Side-chain swaps in a minibinder against a transcriptional regulator

The target was a transcriptional regulator, possibly a single domain of it: MADDLFKALADPTRRTILDELAEKSGQTLFEICSRLSMKHRLGISRQAVSQHLAVLEAAGLVETRREGRYKFHDLNTAPLGQITERWPAPDPSGPEESPP

The starting minibinder was: SELEEDAADFKRIMEEQRDKLRAGKISAAKFRRILELAHQLRESLKRAKNVGPEERARVERTIDEEMRQVIEAKRAQ

This is the structural model for those sequences.
Amino acid sequence: MADDLFKALADPTRRTILDELAEKSGQTLFEICSRLSMKHRLGISRQAVSQHLAVLEAAGLVETRREGRYKFHDLNTAPLGQITERWPAPDPSGPEESPP
Amino acid sequence: SELEEDAADFKRIMEEQRDKLRAGKISAAKFRRILELAHQLRESLKRAKNVGPEERARVERTIDEEMRQVIEAKRAQ
């Protein structure tokens, strides 16, 4: 269901977060906040960034993992496939092609 | 708490940067980013709600100590 995905992508701050994670995956909340503030000049609170990350995680676009006491956020682009499933282009993958 | 997690992250990041600073491997632009990370954590502490005085003091001490060590590493460069 792509509606949750589209809602997650609609916010420009969330798209910026995804851009930063695409550039460097495995970031802590603090690293993300720093990049948003310094590179993108976003005057956004830590709590608001945390909420954006929760929305992205609920949509499957961000995964978290802990290593020791650090919580890292990783980009996951797999859910973006829901967009192409909804309006598929011809599949170039081969003659044994899967169903529709 | 979230602020104490951020302080631990900050400490980890600063430890990595100190090693690079001592080896002479940090550009001026990267050093500015290091200073900006400390600023961001201080701004987070200012905006935090319902943070007790002990947690606030611990986070402040972490920021101060790590920045002192980074500045010392920069001078040794």

All structures and binding outcomes here were computed predictions, and none was measured.

1. The first mutant carried p.Asp9Glu in helix 1 of the binder, with p.Leu37Val and p.Gln40Arg in helix 2. It was predicted to bind the target worse than the starting design. Neither could be placed reliably on the target, so no contacts explained the difference. The starting design remained the baseline, meaning the best design so far, from which the next mutant was made.

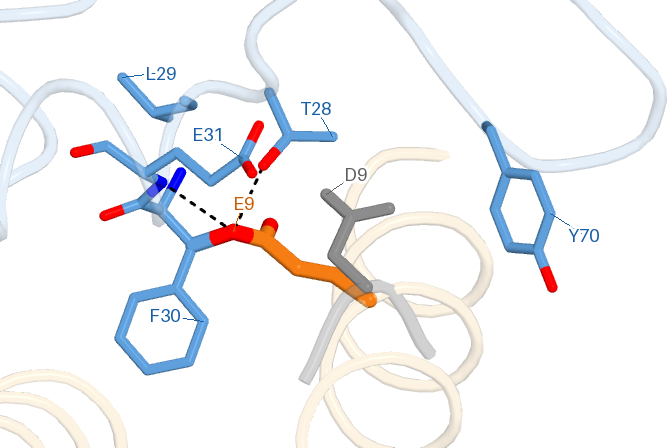
The p.Asp9Glu swap, with the old side chain in gray, the new one in orange, and target residues including Phe30, Glu31 and Tyr70 in blue. These views use one predicted model apiece and draw its polar contacts as dashes; the discussion ignores those that don't recur across predictions.

2. The next mutant combined p.Asp9Ala in helix 1 with p.Leu37Val and p.Ala38Ser in helix 2. It was a far stronger predicted binder than the baseline. A defined binding mode appeared, with binder Ala9 against target Glu31 and binder Val37 against target Ser34 and Met38, while binder Ser38 had no consistent partner. Removing a negative charge beside the target's Glu31 plausibly relieved repulsion, although no swap was tested alone. All three were carried forward.

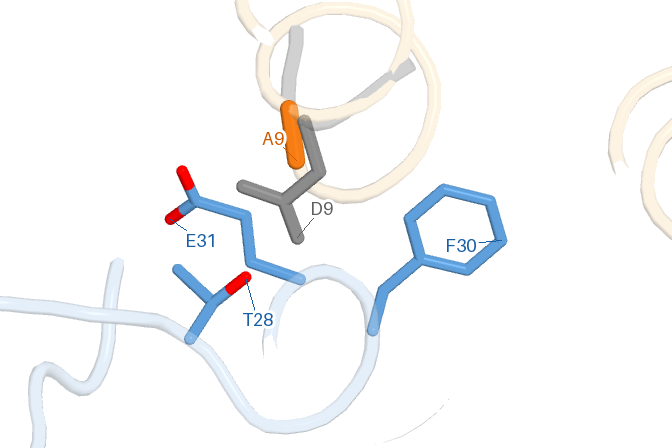
The p.Asp9Ala swap near target Thr28, Phe30 and Glu31, with the earlier binder overlaid on the mutant's pose.

3. Then came p.Ile13Tyr in helix 1, p.Leu45Ile in helix 2 and p.Lys49Ser in a loop. Set against the baseline, this mutant's predicted affinity came out far behind. Binder Ile13 had rested against target Phe30, Glu31 and Met38, whereas the other two positions had made no lasting contact. The larger ring might have fitted that site poorly, but the mutant had no reliable placement to check this against.

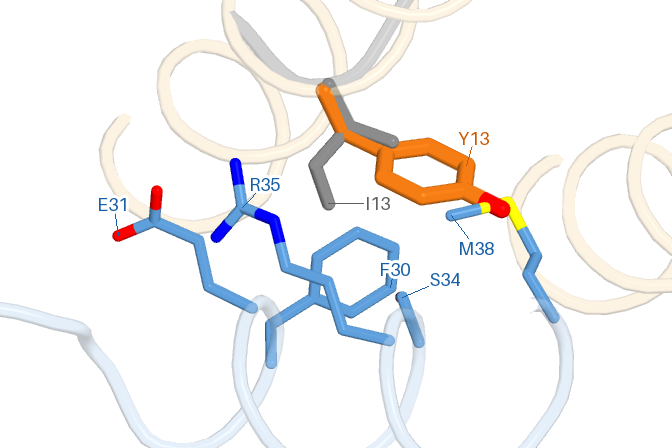
The p.Ile13Tyr swap, overlaid on the baseline pose, near target Phe30, Glu31 and Met38.

4. Three swaps fell in helix 1: p.Asp6Leu, p.Ile13Tyr and p.Glu16Trp. After them, the computed affinity was much lower. Binder Asp6 had formed a salt bridge with target Arg46 and touched Phe30, and binder Glu16 had paired with target Lys24 and Arg35. Leucine and tryptophan could not supply those charges, which, along with altered packing at binder position 13, might explain why no clear binding mode emerged.

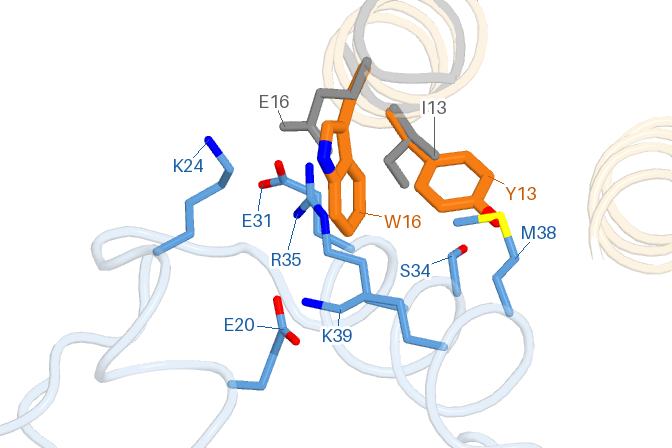
The p.Glu16Trp and p.Ile13Tyr swaps, overlaid on the baseline pose, near target Lys24, Glu31, Arg35 and Met38.

5. This mutant joined p.Arg12Leu and p.Ile13Tyr in helix 1 to p.Arg42Met in helix 2. Its modelled interface was plausibly far less stable. Binder Arg12 had made a salt bridge to target Glu31, which binder Ile13 also touched, while binder Arg42 had no regular partner. Two neighbours of one target glutamate thus changed together, and the mutant's uncertain position left their effects unresolved.

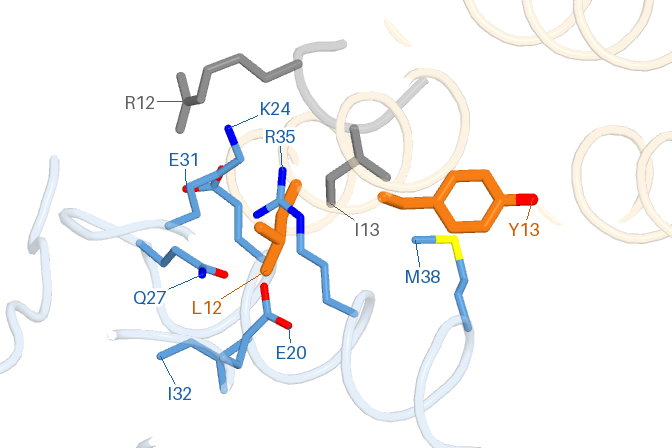
The p.Ile13Tyr and p.Arg12Leu swaps, overlaid on the baseline pose, near target Lys24, Glu31 and Arg35.

6. Here p.Arg12Leu was made alone. The mutant was predicted to bind much worse, and it lacked a dependable placement. Leucine could not replace the salt bridge from binder Arg12 to target Glu31, suggesting that this baseline relied on that charge pair.

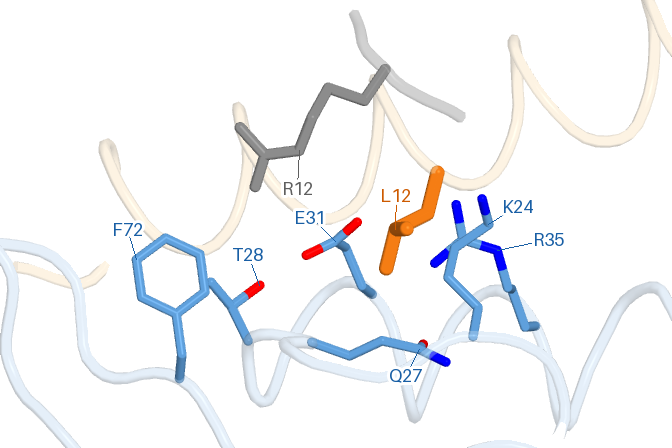
The p.Arg12Leu swap, overlaid on the baseline pose, near target Lys24, Glu31 and Phe72.

7. Next were p.Ser1Asp at the binder's amino terminus, and p.Glu5Val and p.Ile13Trp in helix 1. The result was a far weaker predicted binder. Binder Ser1 had only grazed target Arg69, Glu5 had leaned on target Tyr70, and Ile13 had sat among target Phe30, Glu31 and Met38. Tryptophan's bulk was one possible cause, but with three swaps and no trustworthy complex it could not be singled out.

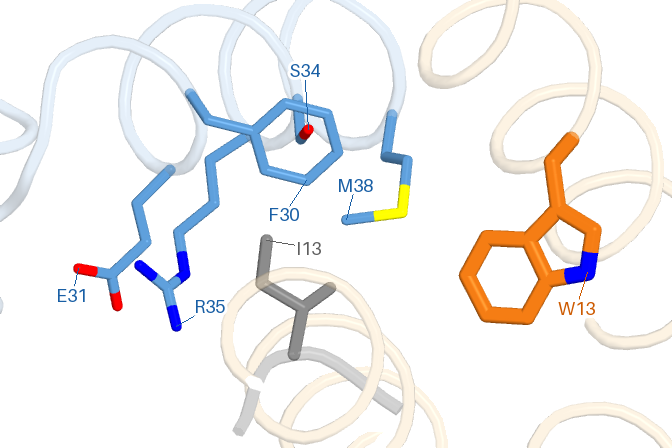
The p.Ile13Trp swap, overlaid on the baseline pose, near target Phe30, Glu31 and Met38.

8. The swaps p.Glu4Gln and p.Glu5Tyr in helix 1 came with p.Arg33His in helix 2. In computed affinity, the mutant trailed the baseline by a wide margin. Binder Glu4 had paired with target Arg69, and binder Glu5 had touched target Tyr70. Binder Arg33 had hydrogen-bonded to the target backbone at Ser37 and Met38, despite lying near the target's positive Arg41. Neutral glutamine and shorter histidine probably could not preserve these links, and no definite binding mode remained.

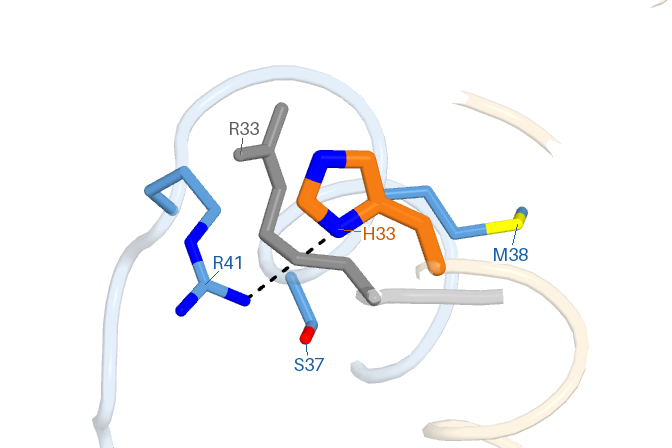
The p.Arg33His swap with target Ser37, Met38 and Arg41.

9. This mutant carried p.Ile13Tyr, p.Arg42Met and p.Thr62Ile, one in each helix. With these swaps, the predicted affinity was higher. Binder Tyr13 lay against target Glu31 and Ser34, and binder Met42 gained a contact with target Phe30, a natural match of flexible nonpolar chain and aromatic ring. Binder position 62 had no consistent contact before or after. The whole binder also shifted: its Glu2 met target Arg46, its Glu5 traded target Tyr70 for a salt bridge with Arg66, and its Ala8 reached target Arg69. Meanwhile binder Asp6 left target Phe30, and binder Ala9 left target Glu31. Tyr13 had appeared in three losing mutants, so its size alone could not explain those losses. All three swaps entered the baseline.

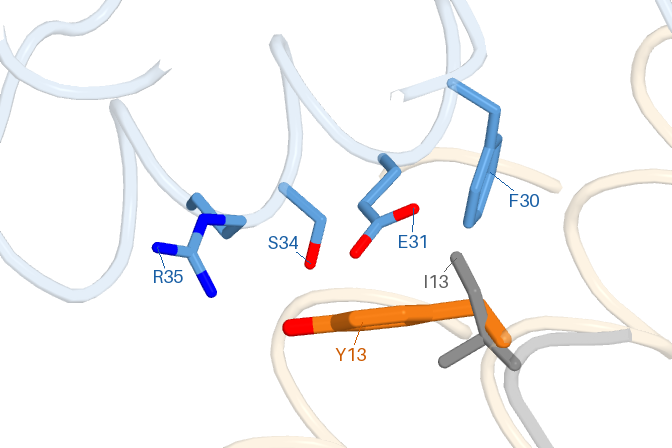
The p.Ile13Tyr swap near target Phe30, Glu31 and Ser34, with the earlier binder overlaid on the mutant's pose.

10. The next swaps were p.Asp6Ile and p.Tyr13Arg in helix 1, and p.Arg33Lys in helix 2. The predicted interface was plausibly much less stable, with no settled arrangement. Isoleucine removed the charge that had paired binder Asp6 with target Arg46, and arginine replaced the ring lying on target Glu31 and Ser34. Lysine stayed positive but might have missed the hydrogen bond from binder Arg33 to the backbone of target Met38.

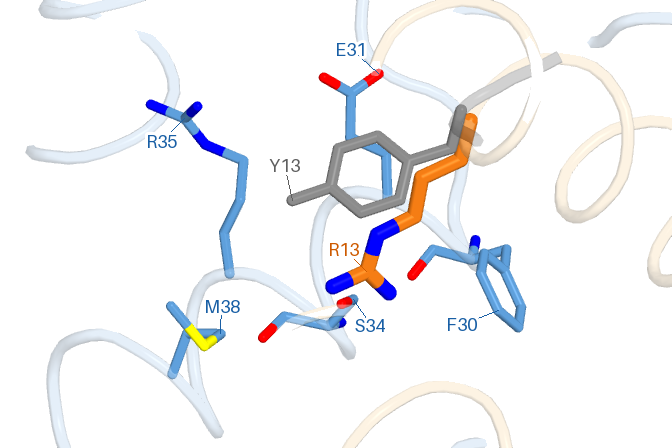
The p.Tyr13Arg swap, overlaid on the baseline pose, near target Glu31, Ser34 and Arg35.

11. Here p.Ala8Ser in helix 1 accompanied p.Arg33Leu and p.Val37Leu in helix 2. The mutant was expected to bind far worse, and its position on the target was uncertain. Binder Ala8 had nestled against target Arg69 and Tyr70, while binder Arg33 and Val37 had both touched target Met38. A leucine side chain could not donate arginine's hydrogen bond to the target backbone, though added polarity at binder position 8 or bulk at 37 might also have mattered.

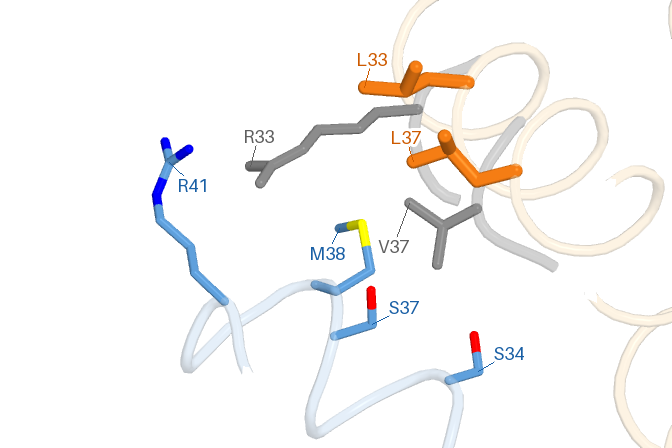
The p.Val37Leu and p.Arg33Leu swaps, overlaid on the baseline pose, near target Ser37, Met38 and Arg41.

12. Helix 2 received p.Val37Thr, p.Ser38Ala and p.Leu45Ile. Relative to the baseline, this was a much weaker binder in the prediction. Binder Val37 had touched target Met38, Ser38 had met target Phe30 and hydrogen-bonded to target Ser34, and Leu45 had lain against target Phe30 and Arg46. The swaps added a hydroxyl at a nonpolar contact, removed a bonded one and moved a branch point. No reliable complex resulted, suggesting a close fit along this helix.

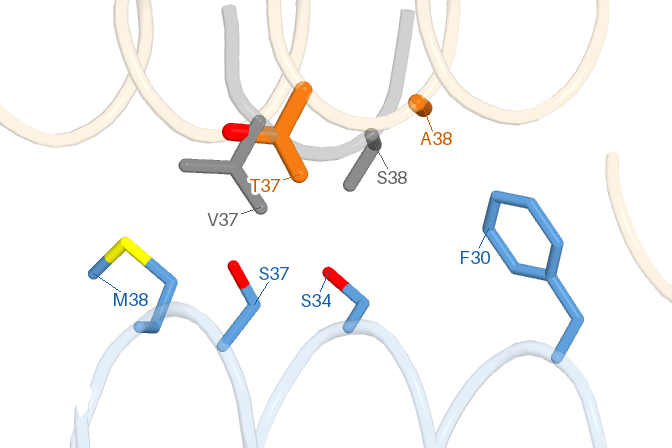
The p.Val37Thr and p.Ser38Ala swaps, overlaid on the baseline pose, near target Phe30, Ser34 and Met38.

13. This mutant combined p.Glu2Lys and p.Phe10Tyr in helix 1 with p.Arg33Glu in helix 2. Its modelled affinity came out far behind the baseline's, and its placement was unresolved. Binder Glu2 had formed a salt bridge with target Arg46, which lysine would be expected to repel. Tyrosine added a hydroxyl to the ring touching target Phe30. Glutamate at binder position 33 might have suited target Arg41, but could not donate a hydrogen bond to the backbone of target Met38.

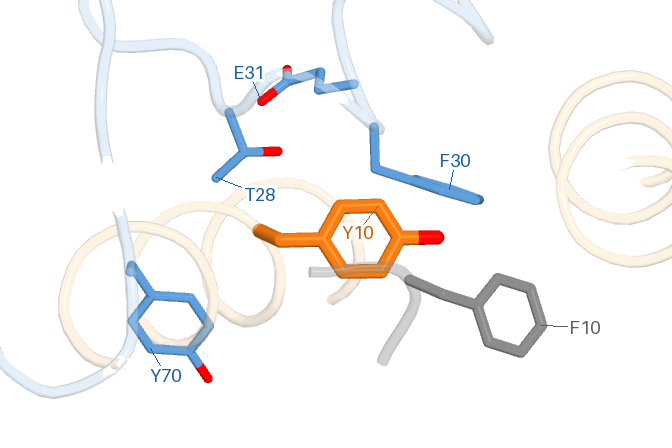
The p.Phe10Tyr swap, overlaid on the baseline pose, near target Thr28, Phe30 and Tyr70.

14. The single swap p.Phe10Gln followed, in helix 1. After it, the predicted affinity was far lower. Binder Phe10 had pressed against target Phe30, and with polar glutamine there the binder found no clear seat. This pointed to a need for a large nonpolar side chain, whether to cover the target's ring or to support the binder's own helices.

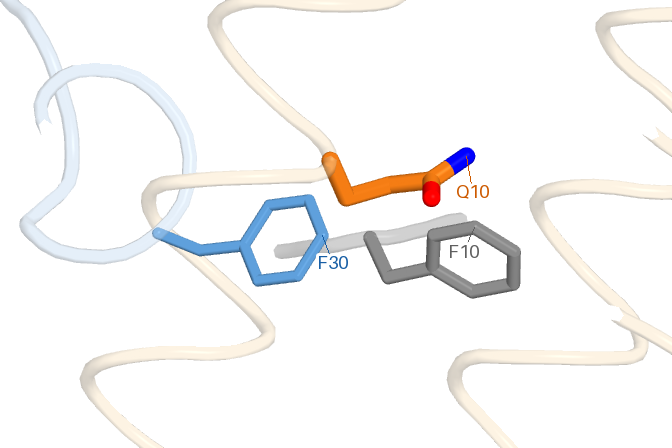
The p.Phe10Gln swap with target Phe30.

15. Then p.Glu2Leu and p.Glu5Ile in helix 1 were tried with p.Leu41Ile in helix 2. As modelled, the interface was plausibly far less stable, and no firm geometry emerged. The two binder glutamates had paired with target Arg46 and Arg66 respectively, and binder Leu41 had fitted against target Phe30, Cys33 and Ser34. Losing the salt bridges, reshaping that nonpolar contact, or both could have been responsible.

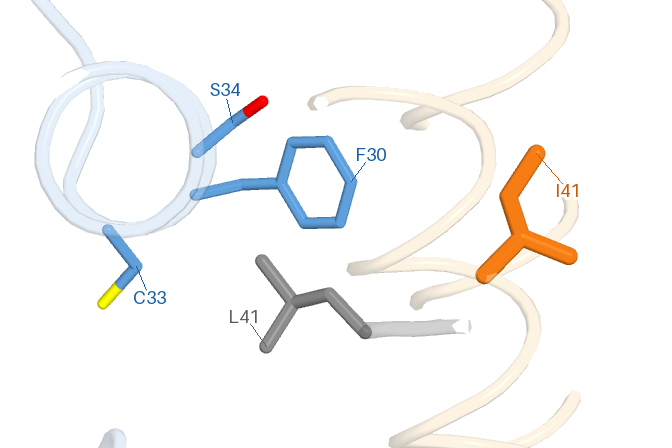
The p.Leu41Ile swap, overlaid on the baseline pose, near target Phe30, Cys33 and Ser34.

16. The helix 1 swap p.Arg12Leu was made alone on the current baseline. This mutant was predicted to bind the target better. Binder Arg12 had still paired with target Glu31, but since the shift it had also lain on target Tyr70 and Phe72, close to the positive Lys24. Leucine gave up the salt bridge, kept the aromatic contacts and removed the repulsion, apparently a good trade here, and it was carried forward. In the baseline for mutant 6, Arg12 had offered no such packing to inherit. Notably, the present design differed from mutant 5 only by p.Thr62Ile, so that helix 3 swap mattered in this combination, although no target contact explained why.

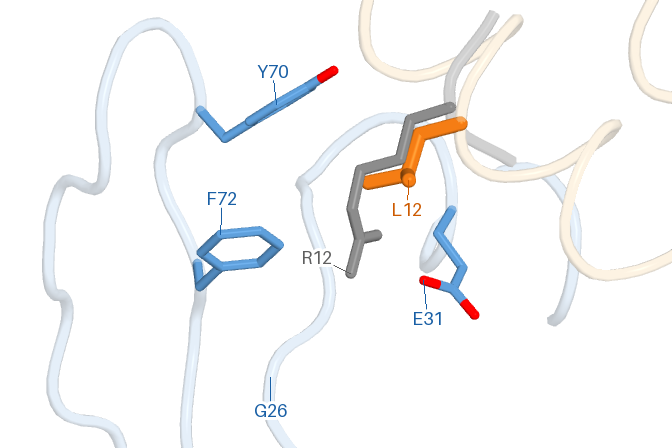
The p.Arg12Leu swap with target Glu31, Tyr70 and Phe72.

17. In helix 3, p.Ile71Glu was also made alone. The mutant was predicted to be about as effective a binder as the baseline. Neither side chain engaged the target consistently, which probably explained why adding a charge mattered so little. The swap was not kept.

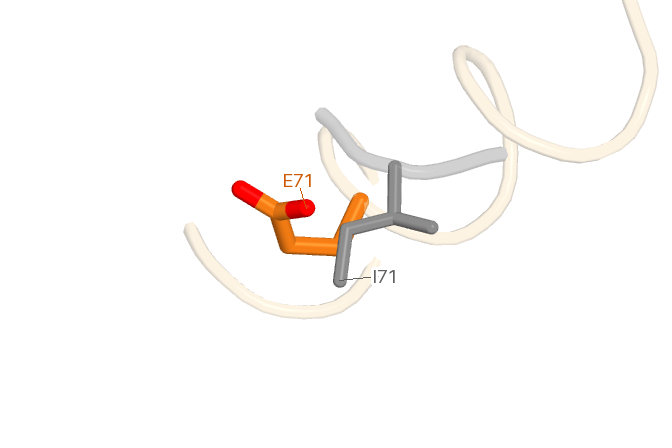
The p.Ile71Glu swap, with no target residue close enough to be drawn.

18. Helix 1 received p.Glu2Asp, p.Leu12Ser and p.Glu16Val. Against the baseline, the computed affinity fell far behind, and the mutant could not be positioned with confidence. Aspartate kept the charge of binder Glu2 but had less reach toward target Arg46. Serine offered little surface to target Tyr70 and Phe72, and valine could not maintain the salt bridge from binder Glu16 to target Lys24. Any of these could have contributed.

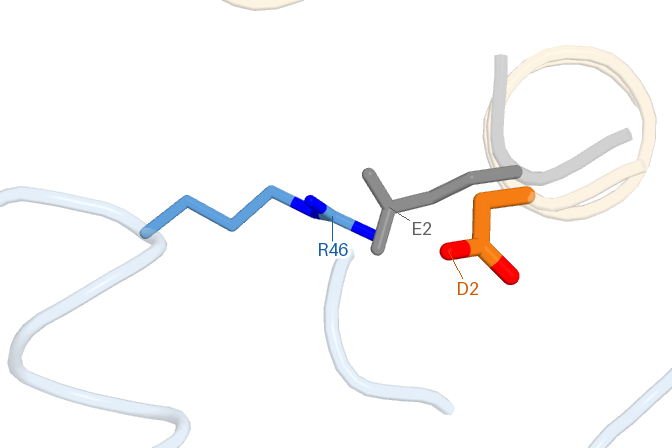
The p.Glu2Asp swap with target Arg46.

The best design overall was mutant 16, which was predicted to bind far better than the start and had a confidently modelled interface. It carried p.Asp9Ala, p.Arg12Leu, p.Ile13Tyr, p.Leu37Val, p.Ala38Ser, p.Arg42Met and p.Thr62Ile.

Its sequence was: SELEEDAAAFKLYMEEQRDKLRAGKISAAKFRRILEVSHQLMESLKRAKNVGPEERARVERIIDEEMRQVIEAKRAQ

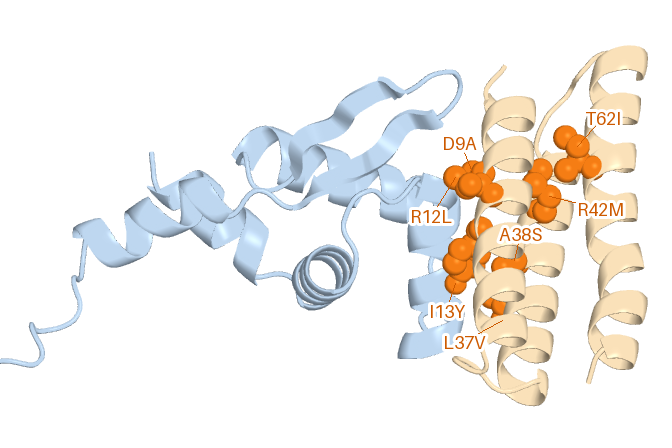
The whole final complex, with the target in pale blue, the binder in pale orange and the side chains that differ from the start as orange spheres.

What the predictions favored was a largely nonpolar cover for the target helix bearing Phe30, Ser34 and Met38. Binder Ala9, Phe10, Leu41, Met42 and Leu45 gathered around target Phe30, with Phe10 supported by a single swap. Binder Ser38 supplied a small hydrogen-bonding partner for target Ser34, and binder Tyr13 covered target Glu31 and Ser34. Farther along, binder Val37 met target Ser37, and binder Lys30, Arg33 and Ile34 lay against target Met38.

Around that core, the predictions favored acidic binder residues facing the target's positive charges: Glu2 and Asp6 for Arg46, Glu5 for Arg66, and Glu16 for Lys24. A small Ala8 on the binder fitted against target Arg69 and Tyr70. Leucine at binder position 12 suited target Tyr70 and Phe72, but helped only once Tyr13, Met42 and Ile62 were all present.

The predictions disfavored polar glutamine at binder position 10. They also went against removing the interface acids, replacing binder Arg33 or placing an acid at binder position 9, although those warnings rested on swaps made in groups.